# A minibinder against a GIY-YIG domain-containing protein

The surface this binder covers lies toward the C-terminal end of a GIY-YIG domain-containing protein. It takes in part of a strand, short stretches of helix and the loops between them.

Target sequence: MTACVYILASRPHGAIYIGCTADLRRRVAQHRAGAVKAHTRIYGIHTLVWFETHGDLAEARLRERRLKRWRRRWKDALIGEHNPHWQDITAFIPD

Starting binder, 66 residues: MKILEKFKIKFKDGTVYLVIFYYDPKKKERPYRIAIINLDTGSKFYFHFSSEKMAKKWIKNLERKQ

Folding the sequences together gives this model.
Amino acid sequence: MTACVYILASRPHGAIYIGCTADLRRRVAQHRAGAVKAHTRIYGIHTLVWFETHGDLAEARLRERRLKRWRRRWKDALIGEHNPHWQDITAFIPD
Amino acid sequence: MKILEKFKIKFKDGTVYLVIFYYDPKKKERPYRIAIINLDTGSKFYFHFSSEKMAKKWIKNLERKQ
């Protein structure tokens, strides 16, 4: 079983949402369909720009909590290190 | 820096990517790295791993999906 911490963005350097899930592919699809989290639906925060795989959901939730406390510029640097153009990386989600 | 593998992969949508799997000893925590370059647009994506085994597993999963 694979748990992920992920970051969605509305546009490069735009609004971001940090979450975790046991099924990243399904969760991203739910955000894009407007089926979860009114905030991401209302503000168009739908592009998967970063993710990190963890061994279980407890690890992912701990990482999520830590990331949410980071300064925004540190979150931007993390995204840029892996995805400098803030492009959709849904195609790279592992099965 | 040492290139471990370099190859092209074609995704189901027809997009061709250049995959460069390499080792960077200057990056102590996650020295095993994969650069993925969209050959149509030039867009680049990077993934970092603490072990060669994890990076190879990631590549195999990516290839299997296509």

Every structure and outcome here comes from a model's prediction, and nothing is measured at the bench. Each design makes one substitution in the binder and is compared with the working design, the best so far.

## I59V

Does I59V make the binder less sticky?

Prediction: No, it is about equally sticky. Neither isoleucine nor the smaller valine makes steady target contact from this helix position. We keep the starting binder.

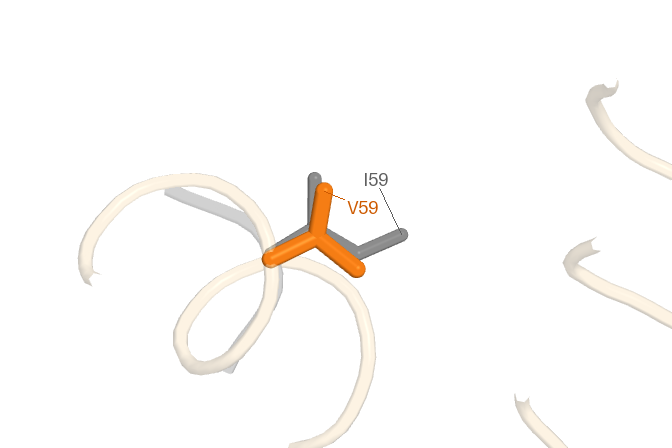
I59V has no target residue near enough to draw; close-ups show the old side chain gray, the new one orange and target residues blue. The close-ups each come from a single predicted structure, whose polar contacts are dashed; some don't hold up in repeat predictions, and the text doesn't count them.

## F45Y

Does F45Y tend to improve binding or spoil it?

Prediction: It tends to spoil it. Phe45, on the binder's fourth strand, rests against target Gln87, Ile89 and Phe92. Tyrosine keeps only the last two, so its hydroxyl may fit poorly in this largely greasy spot.

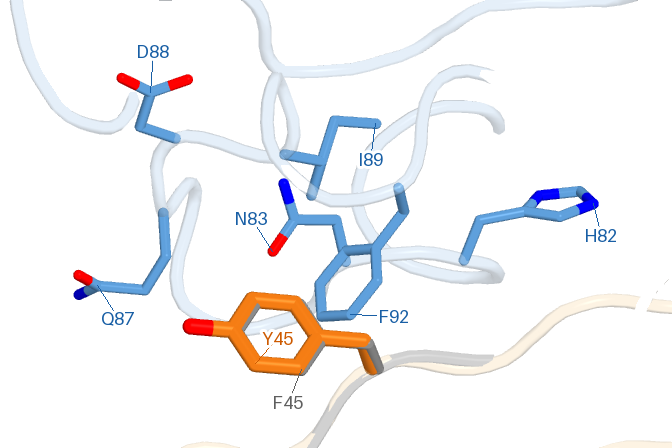
F45Y with target Gln87, Ile89 and Phe92.

## R33D

Does R33D sacrifice binding strength?

Prediction: Yes, strength is sacrificed. Arg33, on the third strand, grazes target Glu81. Aspartate makes no steady contact, and binder His48 also loses Glu81. A negative charge is probably unwelcome near that glutamate.

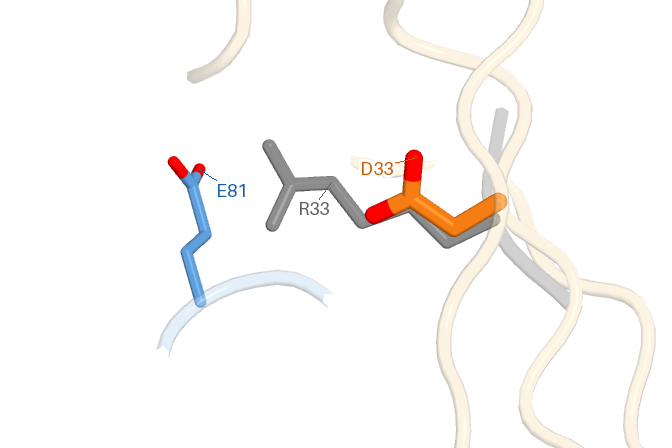
R33D with target Glu81.

## Y46T

With Y46T, is the binder less sticky?

Prediction: Yes, less sticky. Tyr46, on the fourth strand, forms a backbone-to-backbone hydrogen bond with target His82 and lies against His82 and Pro84. Threonine keeps only the bond, and binder Phe45 loses target Phe92. Threonine may be too short to cover this surface.

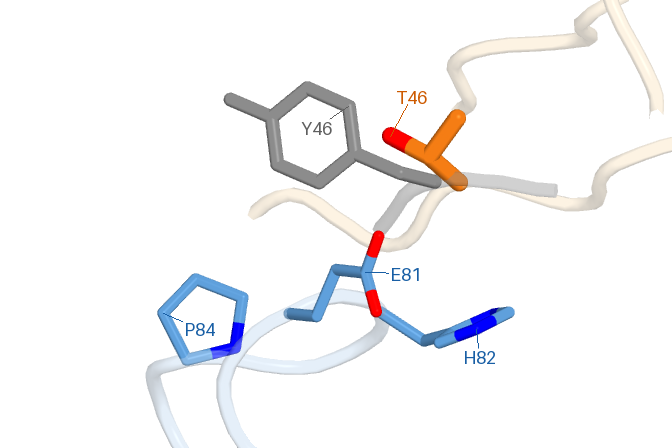
Y46T with target Glu81, His82 and Pro84.

## W58V

Is W58V likely to improve binding or spoil it?

Prediction: It is likely to spoil it. From the helix, Trp58 presses on target Phe92, which valine does not reach. Binder Lys65 also loses its hold on target Ile93 and Asp95. The large ring probably helps seat the helix.

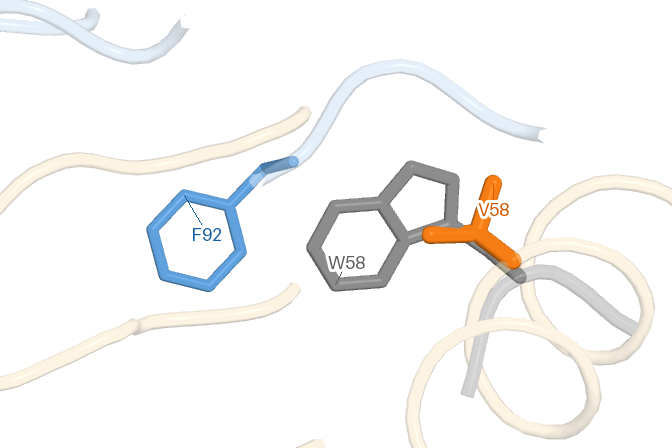
W58V with target Phe92.

## H48I

Does H48I cost binding strength?

Prediction: Yes, strength falls. His48, on the fourth strand, touches target Glu81 and His82, while isoleucine touches only His82. This polar patch seems to prefer a side chain that can hydrogen-bond.

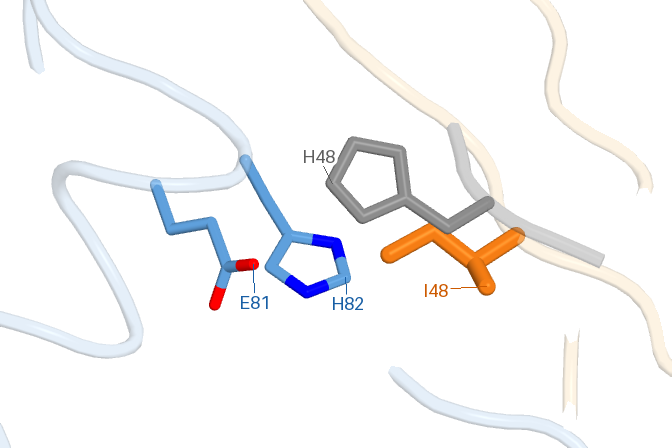
H48I with target Glu81 and His82.

## F47R

Does the F47R variant lose stickiness?

Prediction: Yes, it is less sticky. Phe47, on the fourth strand, lies against target Phe51 and Phe92. Arginine holds only Phe51, and new contacts from binder Lys65 do not make up the loss. A charge likely sits badly between these rings.

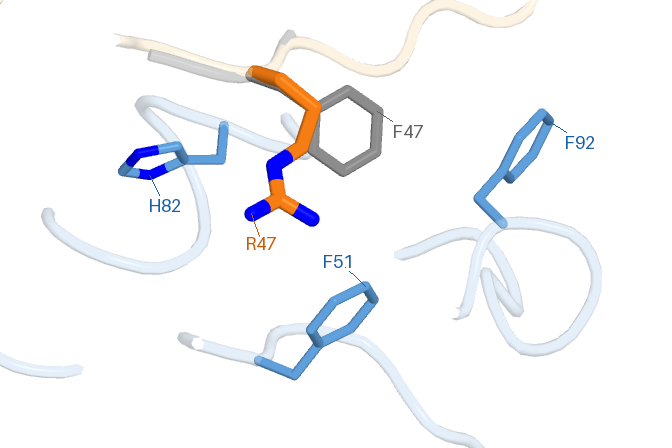
F47R with target Phe51, His82 and Phe92.

## Y17I

Does Y17I help binding or harm it?

Prediction: It harms it. Tyr17 reaches target Phe92 from the second strand. Isoleucine makes no steady contact, and binder Phe11 loses Phe92 too, suggesting that the tyrosine supports this cluster. None of the substitutions so far is kept.

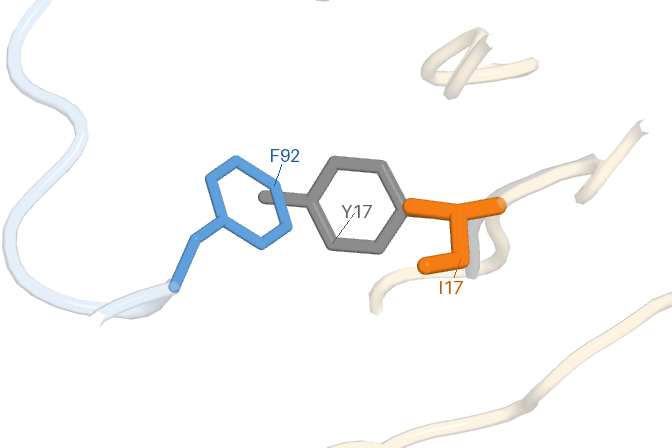
Y17I with target Phe92.

## S50K

Does S50K give up binding strength?

Prediction: No, strength improves. Ser50, in a loop, has no steady target contact. Lysine just reaches target Glu59, and binder Arg30 gains a hydrogen bond to the backbone of target Thr53. Charge attraction may help, though the lysine's contact is slight. This becomes the working design.

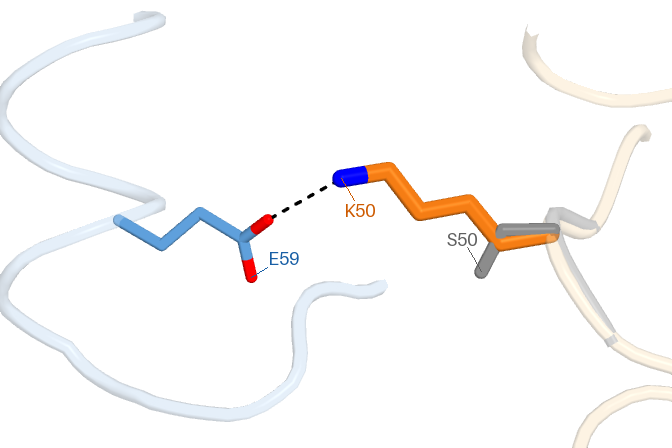
S50K with target Glu59, the old binder overlaid on the new pose.

## F47Y

Does F47Y leave the binder less sticky?

Prediction: Yes, far less sticky. In the working design, Phe47 nestles against target Phe51, Ile89 and Phe92. With tyrosine, the model cannot place the binder confidently, so we have no contacts to compare. Burying a hydroxyl here may be costly.

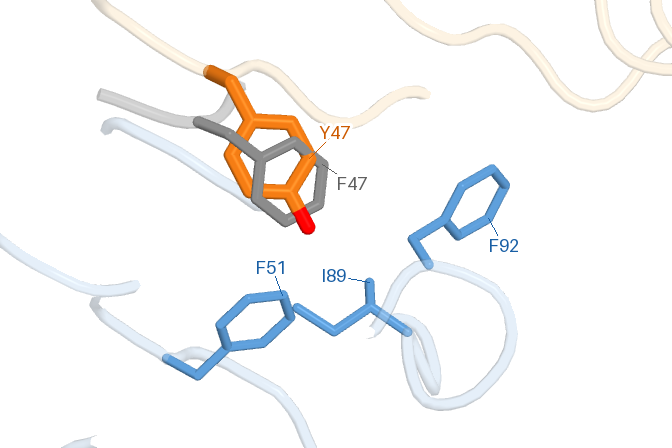
F47Y with target Phe51, Ile89 and Phe92.

## F45R

Should we expect F45R to improve binding or spoil it?

Prediction: It spoils it badly. Phe45 now touches target Asn83, Gln87, Ile89 and Phe92, and arginine yields no reliable bound arrangement. Taken with the tyrosine result, this suggests the position needs a nonpolar side chain.

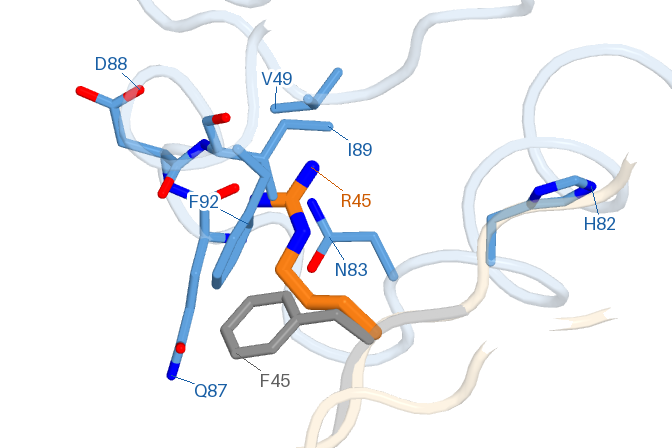
F45R, overlaid on the earlier design's pose, with target Asn83, Gln87, Ile89 and Phe92.

## L62F

Is binding strength sacrificed with L62F?

Prediction: Yes, a great deal. Both leucine and phenylalanine touch target Phe92 from the helix, but with the ring in place, binder Phe11 and Ile36 lose Phe92. The extra bulk probably crowds them out.

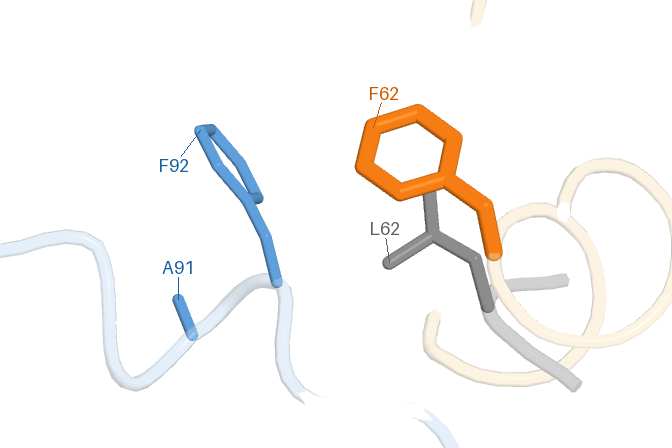
L62F with target Ala91 and Phe92.

## F47R with Lys50 present

On this working design, does F47R reduce stickiness?

Prediction: Yes, sharply. Arginine touches target Phe51 and hydrogen-bonds to its backbone, but gives up phenylalanine's contacts with Ile89 and Phe92. Binder Arg30 and Ser43 each lose a hydrogen bond too. One new polar contact apparently cannot replace the nonpolar fit.

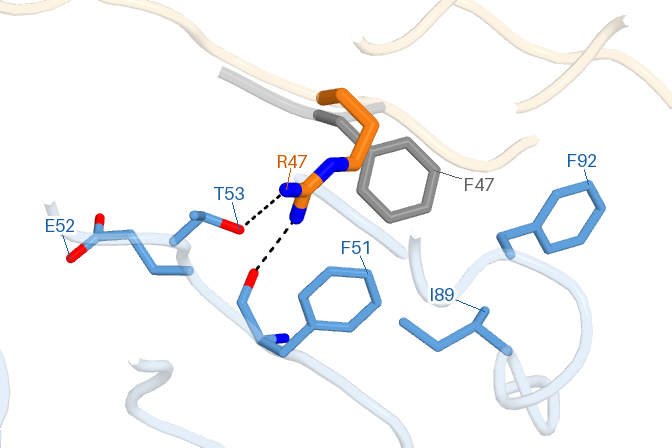
F47R with target Phe51, Ile89 and Phe92.

## F11I

Does F11I tend to help binding or hurt it?

Prediction: It seems to do neither. Phe11, on the first strand, leans on target Ala91 and Phe92, whereas isoleucine only brushes Ala91. A new salt bridge from binder Lys65 to target Asp95 may compensate. We stay with S50K alone.

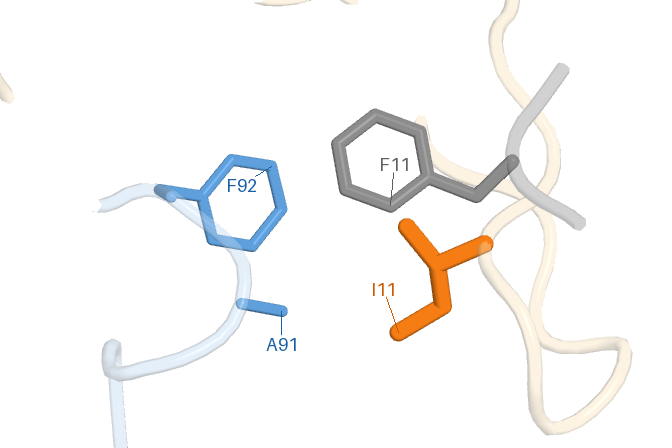
F11I with target Ala91 and Phe92.

## Y46L

Does Y46L sacrifice strength?

Prediction: No, strength improves greatly. Leucine keeps tyrosine's backbone hydrogen bonds and packing with target His82, and trades Pro84 for Glu81. Binder Lys27 gains a salt bridge to Glu81, while binder His48 leaves Glu81 and hydrogen-bonds to target Glu52.

Threonine also loses Pro84, so that loss is unlikely to separate the two outcomes. Leucine may be long enough to cover His82 yet compact enough to let its neighbours settle. The working design now carries S50K and Y46L.

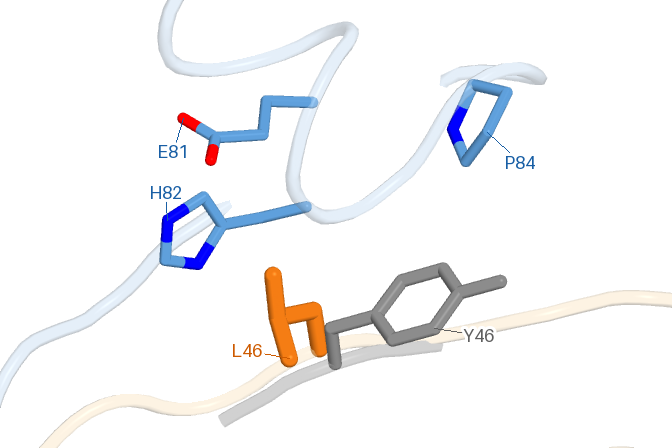
Y46L with target Glu81, His82 and Pro84.

## K44E

With K44E, does the binder become less sticky?

Prediction: Yes, much less sticky. Lysine and glutamate alike only skim target His82, Asn83 and Pro84 from the fourth strand, and binder Arg30 loses a hydrogen bond to target His54. These contacts hardly explain so large a drop, though added negative charge may be disfavored near an acidic surface.

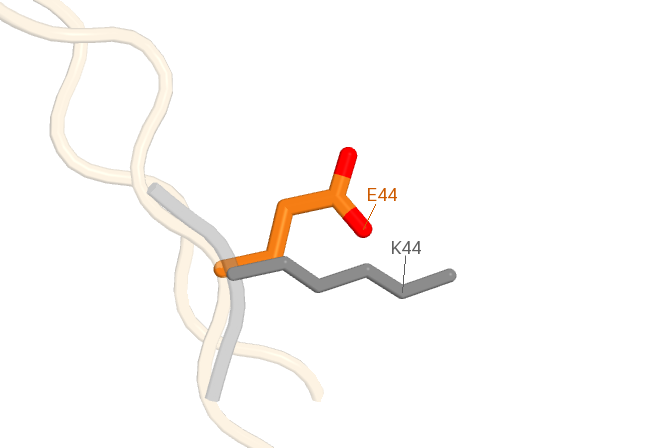
K44E, with no target residue near enough to draw.

## S43Y

Does S43Y improve binding or spoil it?

Prediction: It appears to do neither. Ser43, on the fourth strand, hydrogen-bonds to target Gln87. Tyrosine instead lies against His85 and Gln87, seemingly an even exchange. We keep serine.

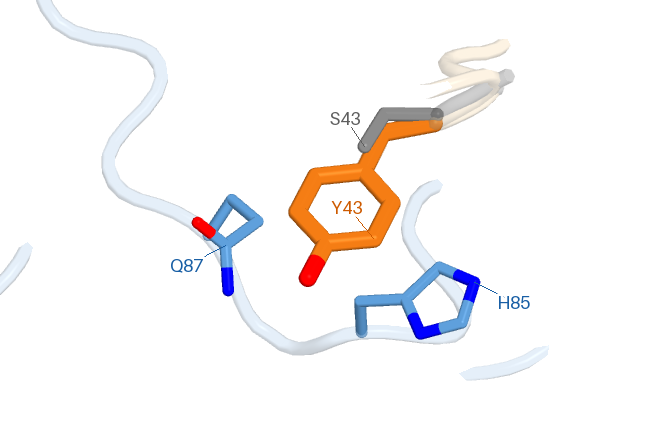
S43Y with target His85 and Gln87.

## The final design

The best design overall carries S50K and Y46L, and is predicted to bind far better than the starting binder, with a confidently modelled interface.

Final sequence: MKILEKFKIKFKDGTVYLVIFYYDPKKKERPYRIAIINLDTGSKFLFHFKSEKMAKKWIKNLERKQ

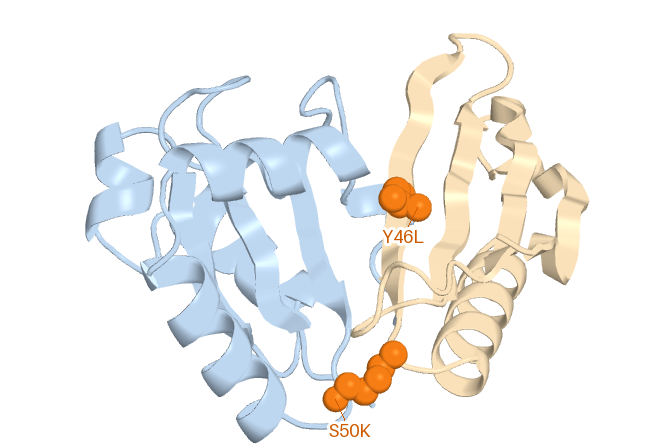
The final complex, with the target pale blue, the binder pale orange and the S50K and Y46L side chains as orange spheres.

## What does this target want from a binder?

The predictions favor a close nonpolar fit around target Phe92 and its neighbours Phe51 and Ile89. Binder Phe45 and Phe47 are central, supported by Tyr17, Ile36, Trp58 and Leu62. They favor phenylalanine at 45 and 47, large aromatics at 17 and 58, and leucine over phenylalanine at 62.

Along the fourth strand, they favor backbone hydrogen bonding to target His82, with leucine at binder position 46 and a polar histidine at 48.

Around the edge, they favor positive side chains facing the target's glutamates. In the final model, binder Lys27 and Arg33 form salt bridges with Glu81, Arg30 with Glu52, and Lys50 with Glu59, though Lys27 and Arg30 are never varied. Binder positions 11, 43 and 59 tolerate the one substitution tried at each.

The predictions argue against hydroxyls or charges at 45 and 47, acidic residues at 33 and 44, a short threonine at 46, and crowding around target Phe92.